# Nanobody design against a TetR family C-terminal domain from Streptomyces

The target is the C-terminal domain of a TetR family transcriptional regulator from Streptomyces. TetR family proteins are bacterial transcription factors whose C-terminal domains commonly sense ligands and form dimers. The site is built almost entirely from helices, and it poses a mixed chemical problem. Leucine, valine and alanine side chains make a greasy surface that rewards being covered, while arginines, glutamates and an aspartate around them need charged or polar partners, or at least no clash. A binder has to place each kind of side chain over the right patch.

Every structure here is modelled, and every binding effect described is a computed prediction, not a measurement.

Target sequence: MRGCPFLDAAAEYPDPDSAVHSCARDRKLLMLRLVTDLVTELGCREPAALAEQLVTLADGAAARARVLDDPEYGRHARAAAEILLDHARTGTG

Starting nanobody (VHH) sequence: DVQLQASGGGSVQAGGSLRLSCVASQNLLFFLGGGWYRQVPGSQRERVALIAGRYTVYAGSVEGRFTISRDNAKNSIYLQMNNLKPEDSAVYYCRAAGVNEYWGQGTQVTVSS

Predicted starting complex, target first:
């Protein structure tokens, strides 16, 4: 079972073959797959594109929360994610 | 290190209720949502309930009896389980969207007839 304690450090190890970089990459791909499955189960339109948008928001929120020392900073990403989810389930894109 | 701690399991008689909790050690893990899964020894892990934003999805076998919810302030998701049946007996696991490297120990739910 794989754990990846180095996600925050992946940008400091740009070699795609390094163990740190590979672990972080695998976690990002897995995250994308899980979010894709989630939005697909919810019946959202264009689930692959939506999942990419959602994981981009999640990564941005994590980076800003860390740098700004604000553990509640994710509230903005959550608000944006809810707009995207609402659009994908109720409106025409 | 990312940790998800599921708790609240136990033994109840059929018809009873339990409330499971899952708290994330890192902030933002549940901001997209999350889910509850369960596994009986020798079987594949099955998805029980999902939440993303205000939207929820349930396995057919638990719809109407189980309710998933999220508390963003506590960085937690919950599973309220009512009218429990012996076939609901399993180890229950939680997941945040985008975290899959660790299932943890889960929490045992045992429903006796």
């Amino acid at each position: 079972m794989r754990g990846c304690p180095f996600l925050d450090a992946a940008a400091e190890y740009p070699d795609p073959d390094s163990a740190v970089h590979s672990c972080a990459r695998d976690r990002k791909l897995l995250m994308l797959r899980l979010v894709t499955d989630l939005v697909t189960e919810l019946g959202c339109r264009e689930p692959a594109a939506l999942a990419e948008q959602l994981v981009t928001l999640a990564d941005g929120a994590a980076a800003r929360a860390r740098v700004l020392d604000d553990p509640e900073y994710g509230r903005h990403a959550r608000a944006a994610a809810e707009i995207l989810l609402d659009h994908a389930r109720t409106g025409t894109g | 290190d990312v940790q998800l701690q599921a708790s609240g399991g136990g033994s109840v008689q059929a018809g009873g209720s339990l409330r499971l909790s899952c708290v994330a050690s890192q902030n933002l893990l549940f901001f997209l949502g999350g889910g509850w899964y369960r596994q009986v020894p020798g079987s594949q892990r099955e998805r029980v309930a999902l939440i993303a934003g205000r939207y929820t999805v349930y396995a057919g076998s638990v719809e109407g009896r189980f309710t998933i919810s999220r508390d963003n302030a506590k960085n937690s998701i919950y599973l309220q389980m009512n009218n429990l049946k012996p076939e609901d007996s399993a180890v229950y696991y939680c997941r945040a969207a985008g975290v899959n490297e660790y299932w943890g120990q889960g929490t045992q739910v045992t429903v006796s007839s």

Numbering is sequential along each chain, so nanobody positions may differ from the usual antibody schemes. In the starting model, the first binding loop (CDR1) lay over target residues Leu54, Leu57, Ala58, Ala61 and Arg78. CDR2 covered Leu38 and Leu42 and reached Asp86, and CDR3 met Leu30, Leu34 and Arg27. Framework residue Arg47 formed a salt bridge with target Glu41.

## Phe31→Tyr

Binder Phe31, in CDR1, lay against target Leu57, Ala58, Ala77 and Arg78. The replacement kept the aromatic ring and added a hydroxyl group.

The modelled interface improved, and Tyr31 entered the parent sequence. The new side chain rested on Gly74 and Arg78, and binder Arg54 gained a salt bridge with target Glu82. Tyrosine's added polarity may suit a neighborhood containing an arginine better than a purely greasy ring does.

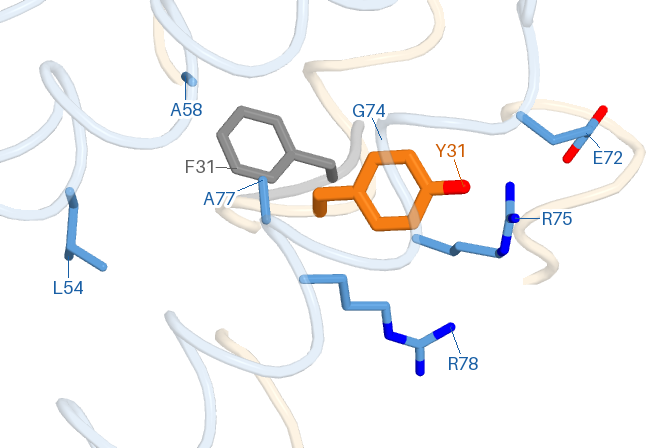
Close-up of Phe31→Tyr, with the old side chain in gray, the new one in orange and target residues, including Gly74, Ala77 and Arg78, in blue. Dashes in these pictures mark polar contacts in a single prediction; the text counts only contacts that most of the models share.

## Gly33→Phe

Gly33, at the end of CDR1, had no side chain and no steady contact with the target. The replacement put a large aromatic group there.

The modelled interface improved by a large margin, and the parent sequence now carried Phe33. The binder shifted in its pose, and the new ring packed among target Val35, Leu38, Val39, Leu42 and Leu54. Val99 and Glu101 of the binder gained contacts with Ala58 and Leu34, while the Arg54 salt bridge with Glu82 was lost. The likely reason for the gain is that a bulky, greasy side chain now covered a greasy patch.

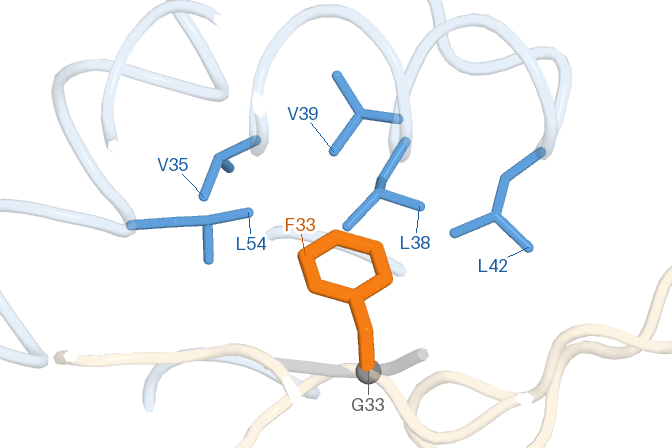
Close-up of Gly33→Phe, with target residues Val35, Leu38, Val39, Leu42 and Leu54.

## Phe33→Arg

This candidate exchanged the aromatic ring at position 33, with its contacts to Val35, Leu38, Val39, Leu42 and Leu54, for a long, positively charged side chain.

The replacement was computed to be strongly unfavorable, and the parent sequence kept Phe33. The model adopted a different pose in which Arg33 touched Leu38 and Glu41 and formed a salt bridge with Glu41. That new charge pair apparently did not repay the loss of greasy contact.

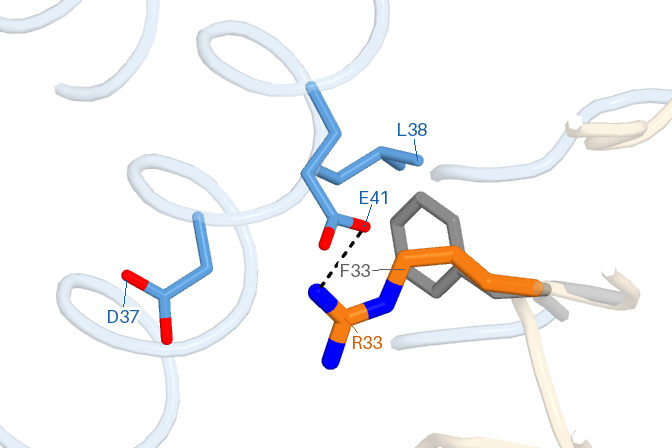
Close-up of Phe33→Arg, the old binder laid onto the new pose, with target residues Asp37, Leu38 and Glu41.

## Leu29→Asp + Tyr55→Leu

Two replacements were made together. Leu29, in CDR1, touched target Pro71. Tyr55, in CDR2, packed on Leu85, Asp86 and Arg89 and hydrogen-bonded to Asp86.

The modelled interface improved, and both replacements joined the parent sequence. Asp29 contacted Gly74 and Arg75 and formed a salt bridge with Arg78, while Leu55 packed on Leu42, Leu85 and Arg89. Binder Arg70 no longer sat close to the like-charged Arg78, although Asn27 lost a hydrogen bond to the backbone of Pro71 and Phe33 lost its contact with Leu54. A negative charge facing target arginines is a plausible contributor, but the pair was not separated.

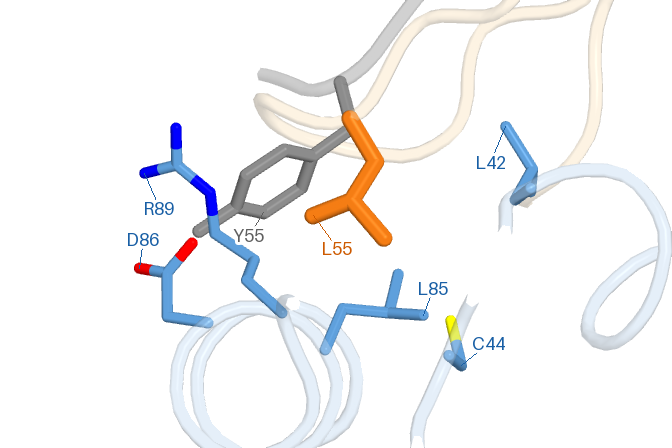
Close-up of Tyr55→Leu, with target residues Leu42, Cys44, Leu85, Asp86 and Arg89.

## Arg54→Gln + Gly98→Trp

Arg54, in CDR2, held a salt bridge with target Asp86 but also lay near the like-charged Arg89. Gly98, in CDR3, made only marginal contact with Met31 and Val35. This candidate removed the first charge and placed a large aromatic side chain at the second position.

The modelled interface improved again, so Gln54 and Trp98 were carried forward. Gln54 made only light contact with Asp86 and Arg89. Trp98 packed on Ala58, Ala77, Arg78 and Ala81, and its side chain hydrogen-bonded to the backbone of Leu54. Arg70 returned to the vicinity of Arg78, and Asn72 lost its contact there. The broad new tryptophan surface is a likely source of the gain, though this joint test could not prove it.

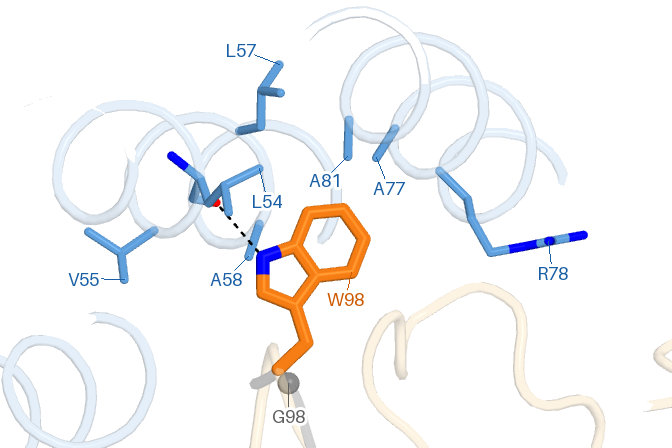
Close-up of Gly98→Trp, with target residues including Leu54, Ala58, Ala77, Arg78 and Ala81.

## Leu50→Val + Arg95→Asp

Leu50, in CDR2, packed on target Leu38, Glu41 and Leu42. Arg95, at the start of CDR3, only grazed Leu34 and Leu38. The candidate shortened the first side chain and reversed the charge of the second.

The modelled interface deteriorated severely, and neither replacement was kept. Val50 reached only Leu38 and Asp95 had no steady contact, although Arg47 gained a contact with Leu38. The smaller valine probably covered less of the greasy surface, but the share due to each replacement is unknown.

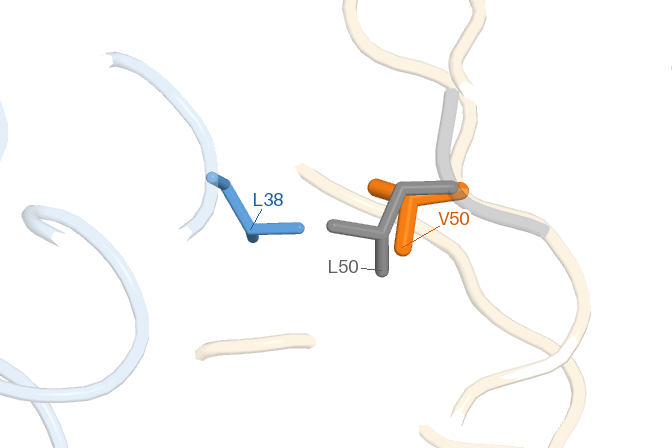
Close-up of Leu50→Val, the old binder laid onto the new pose, with target residue Leu38.

## Val99→Ser

Val99, in CDR3, packed on target Ala58. The replacement was smaller and polar.

The change was computed to be neutral, and the parent sequence retained Val99. Ser99 lightly touched Met31 and Ala58, while Trp98 gained a contact with Leu54. Since valine had met only one small alanine, there was probably little to lose.

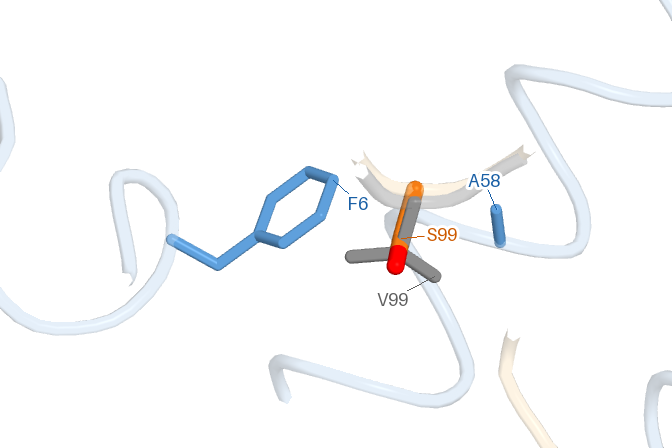
Close-up of Val99→Ser, with target residues Phe6 and Ala58.

## Leu50→Ser + Arg95→Tyr

This candidate revisited the same two positions. Leu50, still packed on Leu38, Glu41 and Leu42, became a small polar residue, and Arg95, with its marginal contacts to Leu34 and Leu38, became aromatic.

The modelled interface deteriorated, and the parent sequence stood. Ser50 barely reached Leu42. Tyr95 did pack on Leu38, and Arg47 packed on Glu41, but Phe30 lost Ala62. Loss of leucine's greasy bulk is a reasonable suspect, with the caveat that position 95 changed too.

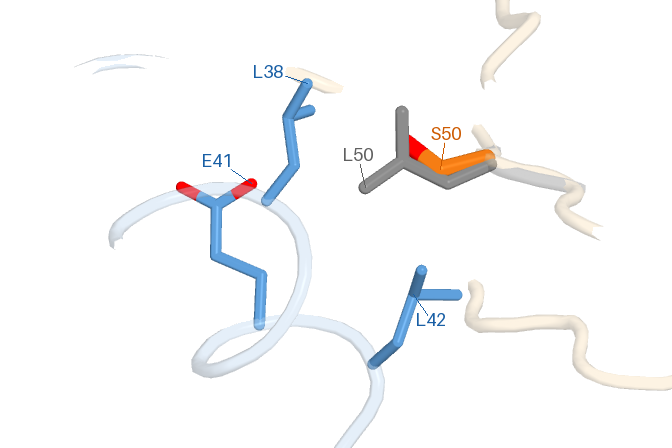
Close-up of Leu50→Ser, with target residues Leu38, Glu41 and Leu42.

## Phe33→Ser

Position 33 was tested again, this time with a small polar side chain. Phe33 in the parent sequence packed on target Val35, Leu38, Val39 and Leu42.

The replacement was computed to be strongly unfavorable and was dropped. Ser33 kept only Leu38, and Leu50 lost its own contact with that residue. The backbone of Asp29 gained a hydrogen bond to Arg78, and Trp98 gained Leu57. As with arginine here, the likely fault was the loss of a large greasy group from a greasy patch.

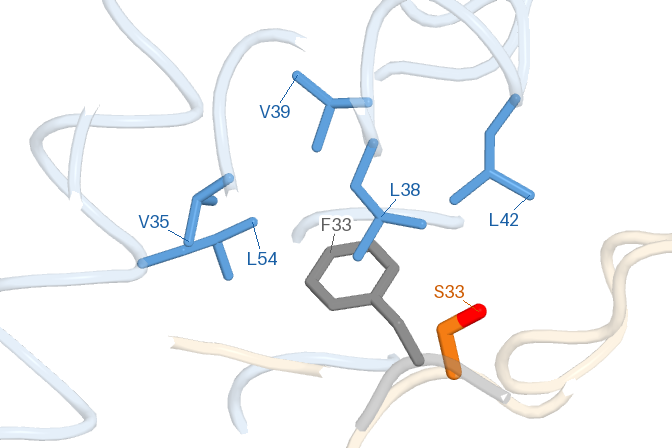
Close-up of Phe33→Ser, with target residues Val35, Leu38, Val39, Leu42 and Leu54.

## Ala52→Gly + Leu55→Phe

Both positions lie in CDR2. Ala52 made slight contact with target Leu42 and Leu85, and Leu55 packed on Leu42, Leu85 and Arg89. The candidate trimmed the first and enlarged the second.

The modelled interface deteriorated, and the parent sequence was unchanged. Gly52 kept the same slight contacts, and Phe55 kept all of leucine's while adding Cys44. Gln54 and Trp98 gained contacts as well. The contacts therefore do not explain the result, nor can it be assigned to either replacement.

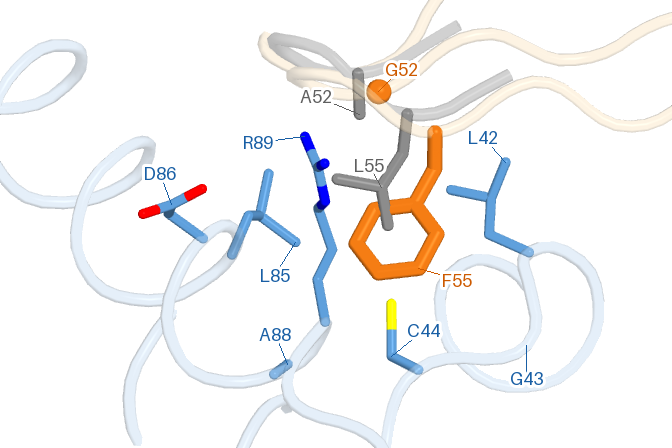
Close-up of Ala52→Gly and Leu55→Phe, with target residues including Leu42, Cys44, Leu85 and Arg89.

## Phe30→Ser

Phe30, in CDR1, packed on target Ala61, Ala62, Tyr73 and Gly74. The replacement removed the ring.

It was computed to be unfavorable, and Phe30 stayed. Ser30 only brushed Gly74, and Asp29 lost its packing on that residue. A new hydrogen bond from the backbone of Asp29 to Arg78, and added Trp98 contacts with Leu54 and Leu57, did not make up the difference. Serine is probably too small to cover this surface.

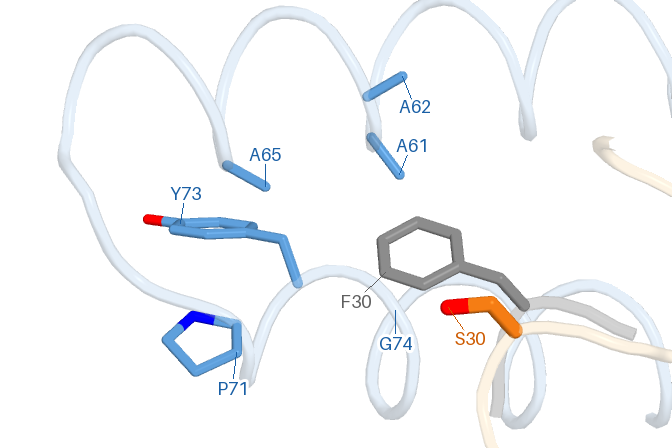
Close-up of Phe30→Ser, with target residues including Ala61, Ala62, Tyr73 and Gly74.

## Trp98→Phe + Glu101→Ile

Both replacements fell in CDR3. Trp98 packed on target Ala58, Ala77, Arg78 and Ala81 and hydrogen-bonded to the backbone of Leu54. Glu101 packed on Leu34.

The modelled interface deteriorated severely, and the parent sequence kept both original residues. Phe98 packed on Leu54 and Ala58 only, without the hydrogen bond, while Ile101 still met Leu34. The smaller ring's reduced reach may have mattered, but removing the charge at position 101 could also have contributed.

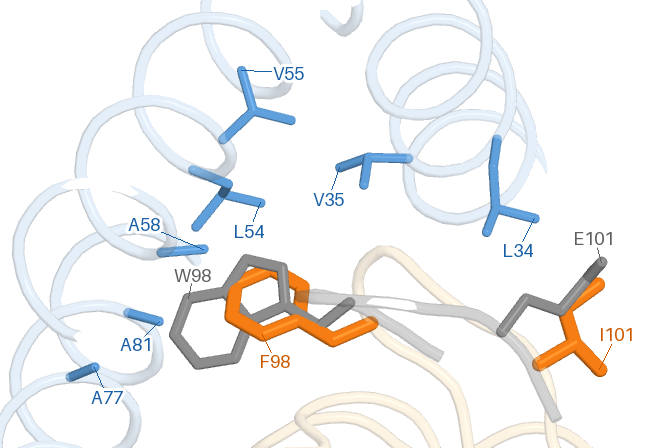
Close-up of Trp98→Phe and Glu101→Ile, with target residues including Leu34, Leu54, Ala58, Ala77 and Ala81.

## Leu55→Trp

Leu55 again packed on target Leu42, Leu85 and Arg89. This candidate tested a much larger aromatic side chain there, alone.

The modelled interface held level, and the parent sequence retained Leu55. Trp55 touched Leu42, Gly43, Cys44, Leu85, Ala88 and Arg89, and its side chain hydrogen-bonded to the backbone of Leu42. Asn72 and Trp98 gained contacts with Arg78 and Leu54, while Val99 lost Ala58. The contact list does not show why so much added surface brought no predicted benefit.

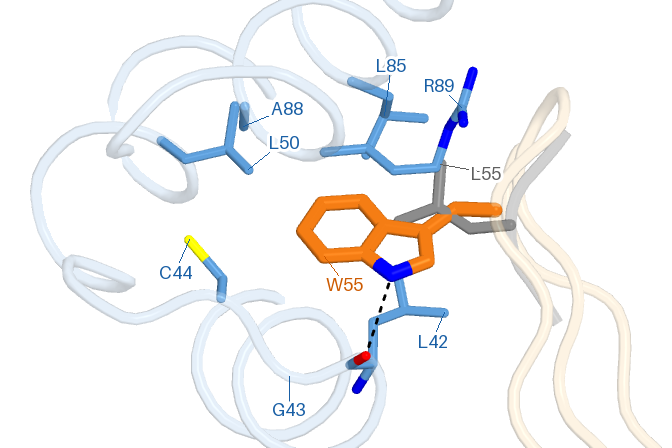
Close-up of Leu55→Trp, with target residues including Leu42, Cys44, Leu85, Ala88 and Arg89.

## Leu28→Ile + Leu32→Lys

In CDR1, Leu28 made slight contact with target Arg78, and Leu32 packed on Leu54, Ala81 and Leu85. One replacement kept a greasy side chain, and the other introduced a positive charge.

The candidate was computed to be strongly unfavorable, and neither change was adopted. The model did not settle on a trustworthy placement, so the new contacts cannot be described. Lysine's charge is a poor match for the greasy surface that Leu32 had covered, which may explain the result, though Leu28 changed at the same time.

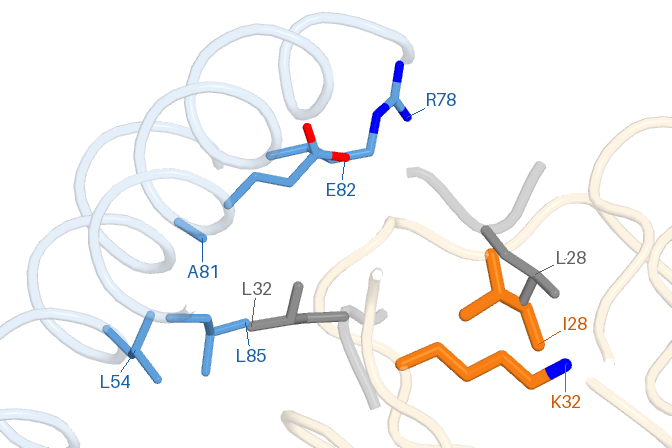
Close-up of Leu28→Ile and Leu32→Lys, with target residues including Leu54, Arg78, Ala81 and Leu85.

## Gln54→Arg

Gln54 lightly touched target Asp86 and Arg89. This replacement restored the arginine of the starting design, now with Trp98 present.

The effect was computed to be neutral, and Gln54 remained. Arg54 recovered its salt bridge with Asp86, and Trp98 gained a contact with Leu54. The cost of stripping water from the charges may have offset the value of pairing them.

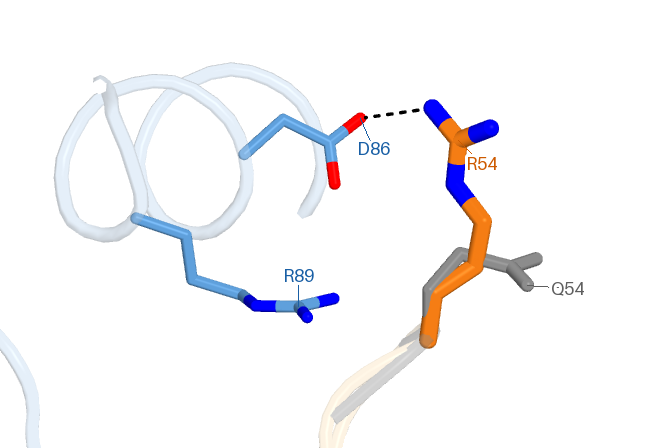
Close-up of Gln54→Arg, with target residues Asp86 and Arg89.

## Val99→Met

Val99 still packed on target Ala58. Here it was replaced by a longer, flexible, greasy side chain.

The modelled interface was essentially unchanged, and Val99 stayed in the parent sequence. Met99 made only light contact with Met31 and Ala62. With serine also neutral here, the position appears to depend little on size or polarity.

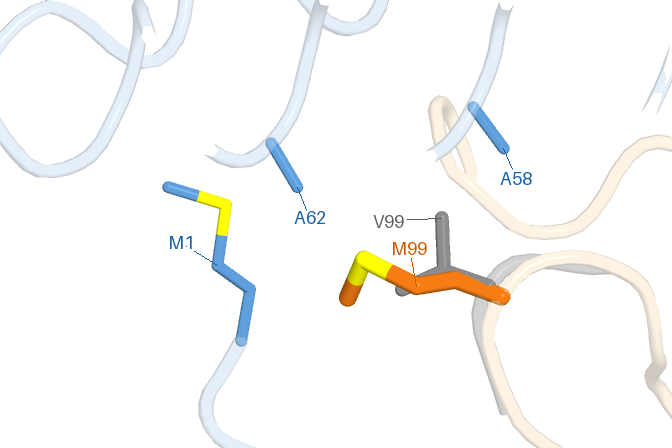
Close-up of Val99→Met, with target residues Met1, Ala58 and Ala62.

## Thr56→Leu + Trp98→Asn

Thr56, in CDR2, had slight contact with target Leu42. Trp98 held its packing on Ala58, Ala77, Arg78 and Ala81 and its hydrogen bond to the backbone of Leu54. The candidate made the first position greasy and the second small and polar.

The modelled interface deteriorated severely, and both replacements were rejected. Leu56 had no steady contact, and Asn98 only skimmed Leu34 and Val35. Val99 gained Met31 and Val55, and the backbone of Asp29 gained a hydrogen bond to Arg78, but Asp29 lost Gly74 and Phe30 lost Ala61 and Ala62. Losing tryptophan's broad aromatic surface is the likelier cause, though not an isolated one.

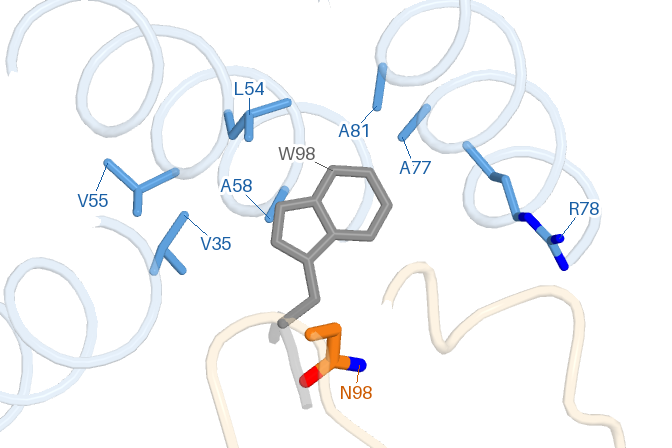
Close-up of Trp98→Asn, with target residues including Leu54, Ala58, Ala77, Arg78 and Ala81.

## The overall best design

The best design was the parent sequence reached with Arg54→Gln + Gly98→Trp. It also carried Leu29→Asp, Phe31→Tyr, Gly33→Phe and Tyr55→Leu, and its modelled interface was far better than that of the starting design.

Final sequence: DVQLQASGGGSVQAGGSLRLSCVASQNLDFYLFGGWYRQVPGSQRERVALIAGQLTVYAGSVEGRFTISRDNAKNSIYLQMNNLKPEDSAVYYCRAAWVNEYWGQGTQVTVSS

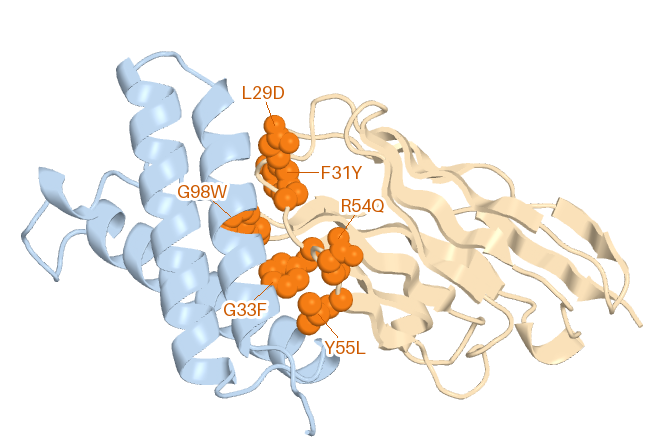
The whole final complex, with the target in pale blue, the binder in pale orange and the side chains that differ from the start as orange spheres.

## What this target wants from a binder

The predictions favor a large aromatic side chain at binder position 33, set among target Val35, Leu38, Val39 and Leu42. This is the clearest lesson: phenylalanine brought a large gain over glycine, and both arginine and serine alone were strongly unfavorable. Phe30 also appears valuable over Ala61, Ala62, Tyr73 and Gly74, since serine there was unfavorable.

Tryptophan is favored at position 98, where it spans Ala58, Ala77, Arg78 and Ala81. Every test there was paired with another replacement, so its own contribution remains uncertain. The same caution applies to keeping leucine at position 50, over Leu38 and Leu42, and at position 32, over Leu54, Ala81 and Leu85.

Around the greasy center, charge should match its surroundings. Asp29 faces Arg75 and Arg78 sensibly, although its benefit was never separated from that of Leu55. Tyrosine is favored over phenylalanine at position 31. At position 54, glutamine and arginine were equivalent in the final setting, so a salt bridge with Asp86 is optional.

Leucine suffices at position 55. Tryptophan added contacts without predicted benefit, and phenylalanine came with a loss when paired with Ala52→Gly. Position 99 tolerated valine, serine and methionine alike, which leaves it open to other design needs. What the predictions advise against most clearly is placing small polar or charged side chains over the greasy patch at position 33, even when a new salt bridge seems to offer compensation.